A nanobody against peptide-methionine (R)-S-oxide reductase

The surface our nanobody covers is a patch of loops and strands on peptide-methionine (R)-S-oxide reductase, an enzyme that repairs oxidized methionine. All structures here are modelled, so every effect on binding is a prediction and none is a measurement.

Here is the target: MTDTKTERQLTPEQYRVLRERGTERPGSSPLNHEKRPGEFECAGCGAELFDAHTKFESGTGWPSFWDTKPGAVTTTTDTSHGMVRTEFNCAKCGGHLGHVFNDGPGPTGLRYCTNGCALDFKPAAK

And here is the starting nanobody: QVQLQESGGGLVQAGGSLRLSCAASGNISSYNLAGWYRQAPGKEREFVASINRGGSTLYADSVKGRFTISRDNAKNTVYLQMNSLKPEDTAVYYCAVIRYSTRVPGESEVYWGQGTQVTVSS

Folding the sequences together gives this model.
């Protein structure tokens, strides 16, 4: 068994994404349409990943962000599926979150294309 | 393949206004984002403003409150209204449209215009 003191109880789809580097189907997460102020956290460990103000509607069917909280993610090269992409992971628990691209709309020029099931949304107080 | 043509640039005094237009040869509502970028001599191209298919906008901090991006899907045109212009706004302004992949995270199609010069004199 894995170390249970860092393991959250994950649904099978969350496990497939966070621990097995799967990609959820586009459009499947209700977080695609989440627009309230607040924070997006890693569903695997609760680490803060994105401020809601960096979320943008990409039209892809995956929650998309143009920036992260400082130090919130790590990146690796992913050569799977005959592509070269930059994978990003939760810096705290190592869970797979998605891929980042240099085609974003905002000040960073980045698009963090993120699996919604790997995220928990915490609305801002009030 | 869409082709983009910017217009509306020119020489303007500080404090003045210009409206840039970006006319597309094709259906701009098929793209997820449209945006404006600028490049001053010797500097890298930087983000100015973007608008998504649903009308939501983003702005660089340096232009917030002074510039407004908009689009008219019926005319296949994206606009940048630039008010309270400063000498620091002097640059070539480029229009771009972006279509993101919905099948697999990755591939995007990005198309650029050829640019229009904006010069703001003090």
């Amino acid at each position: 068994m894995t170390d249970t003191k860092t393991e959250r109880q994950l649904t099978p789809e969350q496990y497939r994404v966070l621990r097995e580097r799967g990609t959820e189907r586009p459009g499947s997460s209700p977080l695609n349409h989440e627009k309230r102020p607040g924070e997006f956290e890693c569903a695997g460990c609760g680490a803060e990943l994105f401020d809601a103000h960096t979320k943008f509607e990409s039209g892809t069917g995956w929650p998309s962000f143009w920036d992260t909280k400082p130090g919130a993610v790590t990146t690796t090269t992913d050569t799977s599926h005959g592509m070269v992409r930059t994978e990003f992971n939760c810096a705290k628990c190592g869970g797979h979150l998605g891929h980042v691209f240099n085609d974003g709309p905002g000040p960073t020029g980045l698009r963090y294309c993120t699996n919604g099931c790997a995220l928990d949304f915490k609305p801002a107080a009030k | 393949q869409v082709q983009l043509q910017e217009s509306g640039g020119g020489l303007v005094q500080a404090g003045g206004s210009l409206r840039l237009s970006c006319a597309a040869s094709g259906n701009i509502s098929s793209y997820n984002l449209a945006g404006w970028y600028r490049q001053a001599p010797g500097k890298e191209r930087e983000f100015v403003a973007s608008i998504n298919r649903g009308g939501s906008t983003l702005y660089a901090d340096s232009v917030k409150g002074r510039f407004t991006i908009s689009r008219d899907n019926a005319k296949n045109t994206v606009y940048l209204q630039m008010n309270s212009l400063k000498p620091e706004d002097t640059a070539v302004y480029y229009c771009a449209v972006i279509r993101y992949s919905t099948r697999v995270p990755g591939e995007s199609e990005v198309y650029w215009g050829q640019g229009t010069q904006v010069t703001v004199s003090s």

Numbering runs sequentially along each chain, without an antibody scheme. At the outset, the binder's CDR3 reaches target W62, F101, D103 and R111. Its CDR1 and CDR2 meet the target loop around E57 and S58, and its L33, F47 and L58 gather around target P105. Substitutions always refer to the binder, and each mutant is compared with the best design so far, which we call the reference.

1. With I98N, S101N and P105F together, the modelled interaction gets weaker. Binder N98 adds a hydrogen bond to the backbone of target D103, while position 101 stays marginal. At binder 105, phenylalanine keeps proline's contacts with target T23, W62, R85 and C113 and reaches G98, H99 and T114, but loses target F101. The rigid ring may fit awkwardly, though we cannot separate the three effects. We keep the starting design.

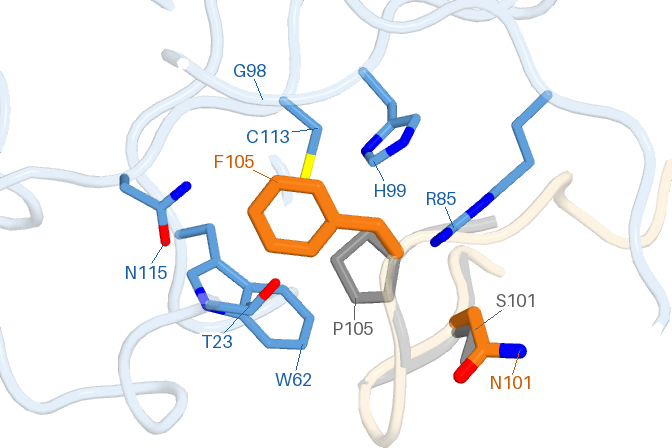
P105F and S101N near target W62, R85, H99 and C113, with old side chains in gray, new ones in orange and target residues in blue. Throughout, dashed lines are the polar contacts of just the one model drawn; the description keeps to bonds found in a majority of the models.

2. S50Q, in CDR2, makes predicted affinity fall sharply. The serine only grazes target P105, and with glutamine the model finds no reliable binding arrangement. Perhaps a longer polar side chain lacks hydrogen-bond partners beside that nonpolar ring. The reference stands.

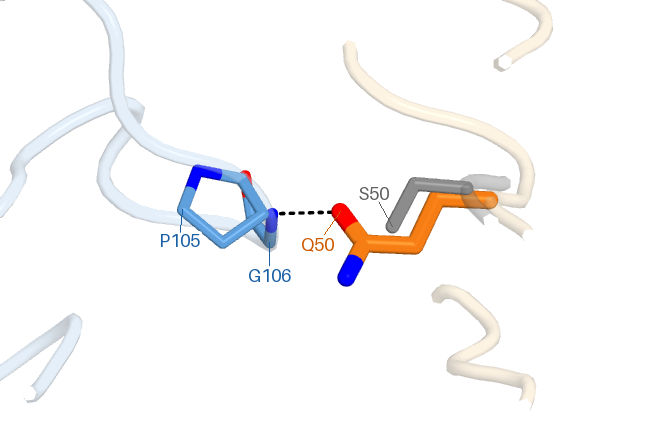
S50Q beside target P105 and G106.

3. N52A comes out ahead in the prediction. The asparagine hydrogen-bonds to the backbone of target E57, whereas alanine simply rests against that residue. Binder G54 now bonds to E57 through its backbone, binder L33 reaches target F56, and binder Y37 bonds to the backbone of target P105. Some packing is lost at binder L58 and P105, but the smaller side chain seems to let the interface settle more favorably. This is our new reference.

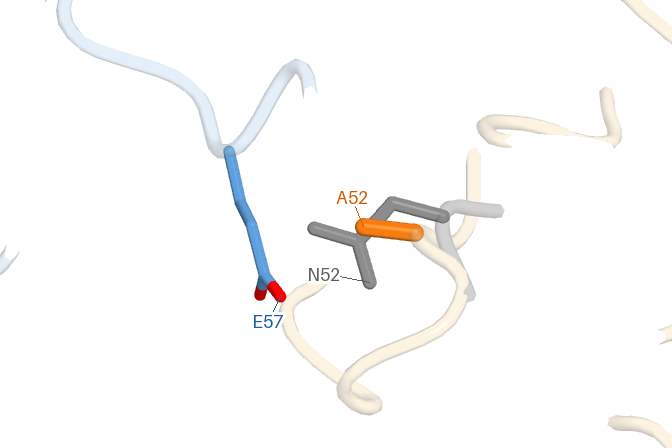
N52A next to target E57.

4. For S56T, also in CDR2, the predicted effect is negative. Both side chains hydrogen-bond to target E57. Binder Y100 gains contact with target F56, but the bond from binder G54 to E57 disappears. Threonine's branch may disturb the local turn, and we leave it behind.

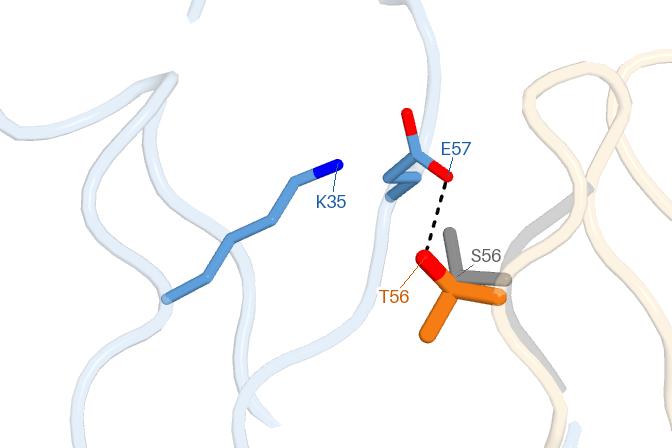
S56T with target K35 and E57.

5. S108G, in CDR3, is predicted to strengthen binding. Serine touches and hydrogen-bonds to target D103, and glycine keeps a bond through its backbone. Binder L58, V104 and P105 pick up target P105, M83 and T23, respectively, while the Y37 bond and some contacts of binder F47 and L58 go. Glycine's flexibility plausibly helps the loop seat itself. We carry it forward with N52A.

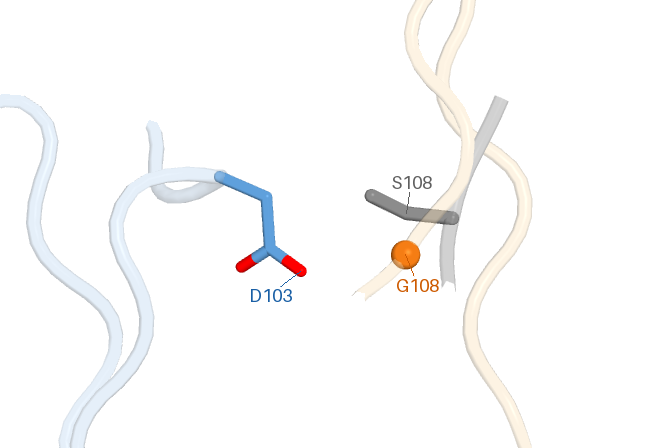
S108G beside target D103.

6. G55R leaves predicted affinity about where it was. Neither residue at this CDR2 position makes lasting contact with the target, which probably explains why such a large change is tolerated. Binder F47 and L58 regain target P107 and W66 without evident benefit, and glycine stays.

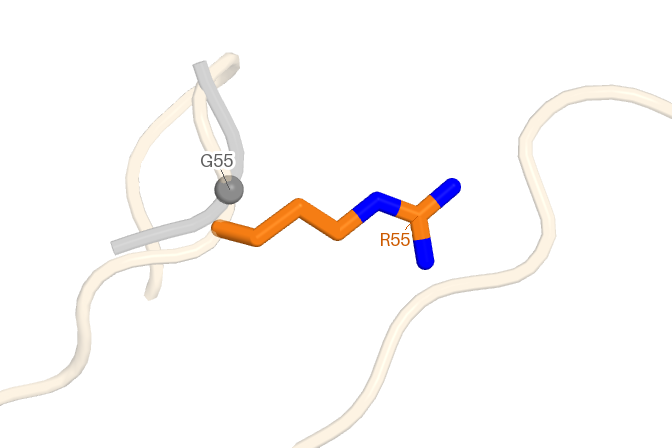
G55R, with no target residue near enough to be drawn.

7. Combine L58M, Y100K and R103L, and the modelled interaction gets much weaker. No dependable complex emerges. In the reference, binder L58 leans on target P105, and binder R103 only brushes target W62. Binder Y100 does far more, lying against target S58, T60, D103 and R111 and bonding to the D103 backbone. Trading that ring for a positive charge near R111 is the likeliest culprit, but it is not isolated here. All three are dropped.

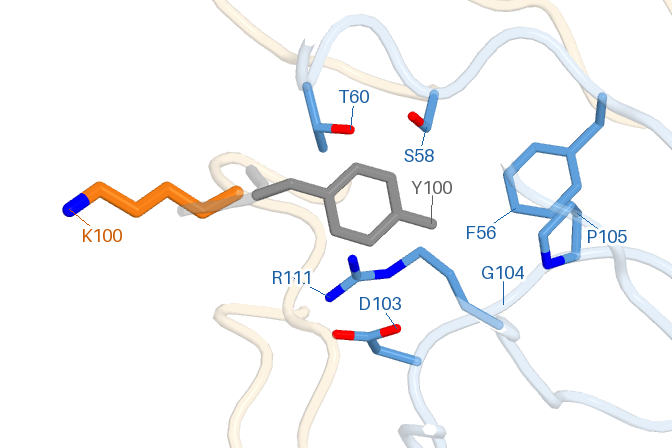
Y100K, laid onto the earlier design's pose, among target S58, T60, D103 and R111.

8. S50R, G54S and V104Y together come out far behind in the prediction. Binder R50 presses against target P105, and binder L58 loses its hold there. Binder S54 hydrogen-bonds to target E57, while binder Y104 only skims target W62 and M83, giving up valine's firmer contact with M83. Recalling glutamine, we may suspect the long polar side chain at 50, although the blame could be shared. The reference is unchanged.

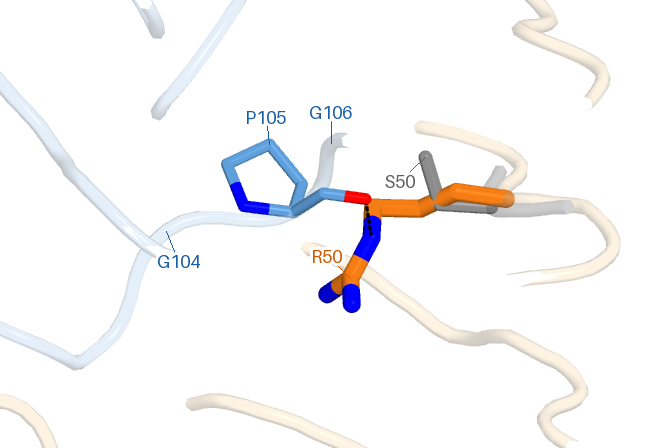
S50R beside target G104, P105 and G106.

9. The predicted effect of S56D is neutral. Serine's hydrogen bond to target E57 gives way to a salt bridge with target K35, but the aspartate also lies against the negatively charged E57. Attraction and repulsion may roughly cancel, and serine remains.

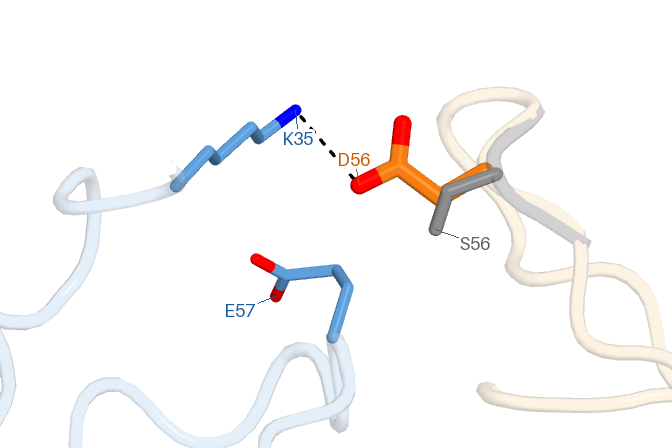
S56D with target K35 and E57.

10. T102S, in CDR3, is predicted to leave binding essentially unchanged. Either residue sits against target T60, so threonine's methyl group appears dispensable. We stay with the reference.

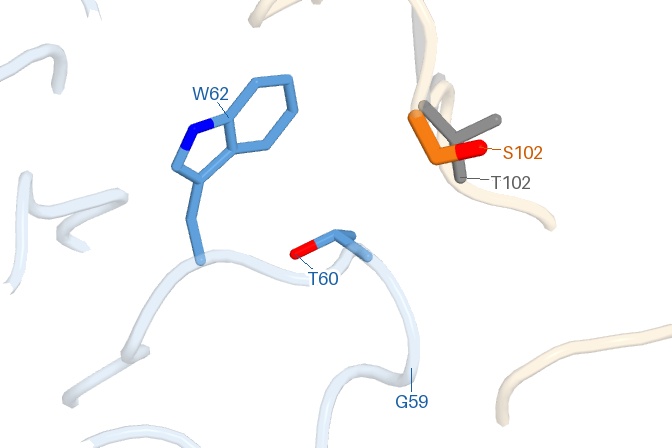
T102S near target G59, T60 and W62.

11. With S50M, P105M and E107L, predicted affinity rises. Binder M50 lies against target F56 and P105, which serine hardly reached. Binder M105 retains target T23, W62, F101 and C113 and the backbone bond to R85, and adds T114. Binder L107 keeps glutamate's contact with target F101 and adds D103, removing a negative charge near that aspartate. Binder V104 slips off target M83. Adaptable nonpolar side chains seem to suit these surfaces, but the credit belongs to the group, and all three enter the reference.

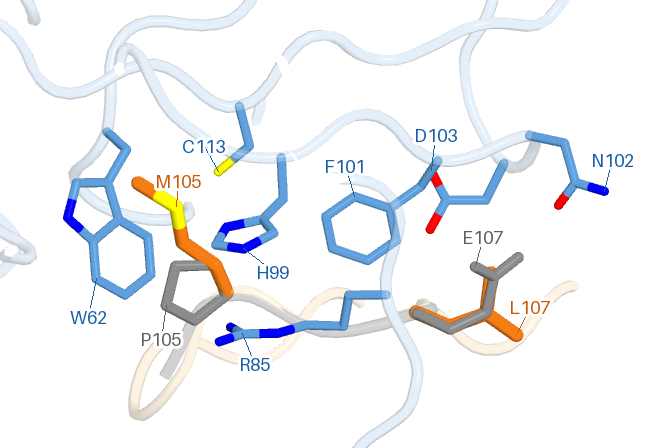
P105M and E107L among target W62, R85, F101, D103 and C113.

12. V104Y, now alone, comes out level in the prediction. Valine at this point just brushes target W62, while tyrosine rests on target M83, to no clear advantage. This suggests that the tyrosine was not the main problem in mutant 8, although the background differs. We keep valine.

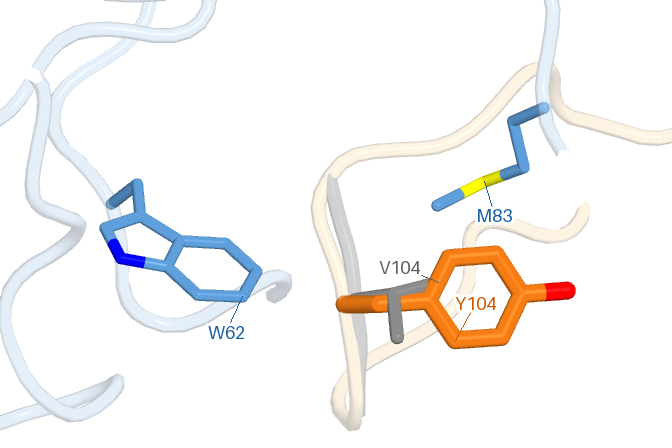
V104Y with target W62 and M83.

13. Under S101E, the modelled interaction holds steady. Serine and glutamate alike make only glancing contact with target T60 and W62, and binder V104 returns to target M83. The position looks peripheral enough to accept a charge, and the reference stays.

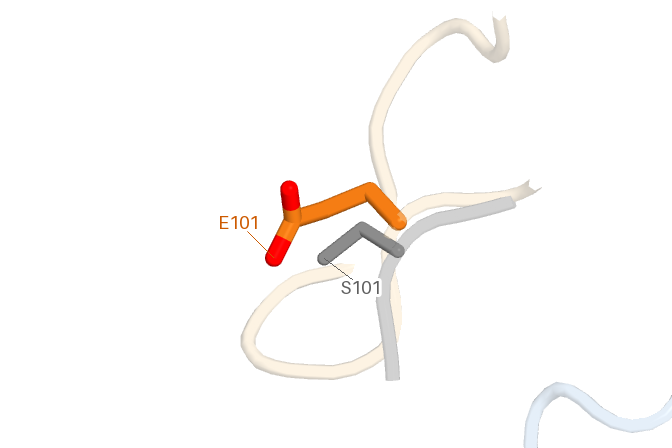
S101E, with no target residue close enough to appear.

14. Y100H is predicted to weaken binding greatly. Histidine still touches target T60 and R111 and hydrogen-bonds to D103, R111 and the S58 backbone, and binder N32 gains packing against target S58 and G59. Yet tyrosine's packing against S58 and D103 is gone, as is its bond to the D103 backbone. The new polar contacts apparently cannot replace the larger ring's fit, which also supports our suspicion about mutant 7. Tyrosine stays.

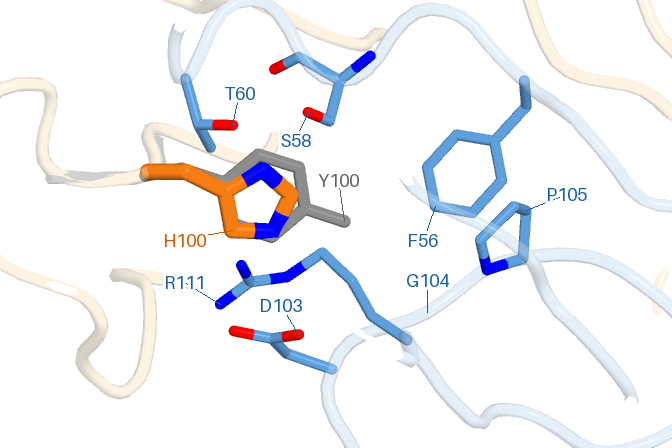
Y100H among target S58, T60, D103 and R111.

15. L33R, in CDR1, has little effect on predicted affinity. Leucine contacts target F56 and P105. Arginine keeps P105 and exchanges F56 for hydrogen bonds to the backbone of target D103 and G104. The trade looks even, and it is not carried forward.

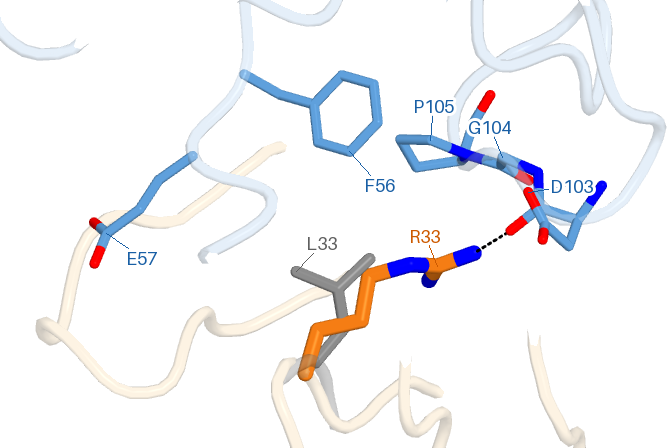
L33R near target F56, D103, G104 and P105.

The best design overall is mutant 11, which carries S50M, N52A, P105M, E107L and S108G. It comes out far ahead of the start in the prediction, with a confidently modelled interface.

Here is its sequence: QVQLQESGGGLVQAGGSLRLSCAASGNISSYNLAGWYRQAPGKEREFVAMIARGGSTLYADSVKGRFTISRDNAKNTVYLQMNSLKPEDTAVYYCAVIRYSTRVMGLGEVYWGQGTQVTVSS

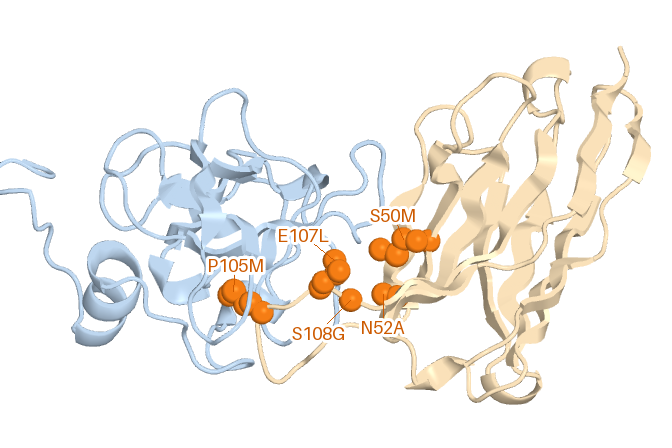
The final complex, with the target in pale blue, the binder in pale orange and side chains that differ from the start as orange spheres.

So what does this target want? The predictions favor tyrosine at binder 100, spanning target S58, T60, D103 and R111. They favor, as a set, methionine at binder 50 against target F56 and P105, methionine at binder 105 among target W62, F101 and C113, and leucine at binder 107 beside target F101. Binder L33, F47 and L58 complete the nonpolar cover over target P105. Small residues do well at the target's acidic sites, with alanine at binder 52 by E57 and glycine at binder 108 by D103.

Binder positions 33, 55, 101, 102 and 104 each tolerate a substitution without predicted gain. The predictions argue against histidine at binder 100, glutamine at 50 and threonine at 56, and, less certainly because they come with other changes, against lysine at 100, arginine at 50 and phenylalanine at 105. On this surface, they favor a close fit over extra hydrogen bonds.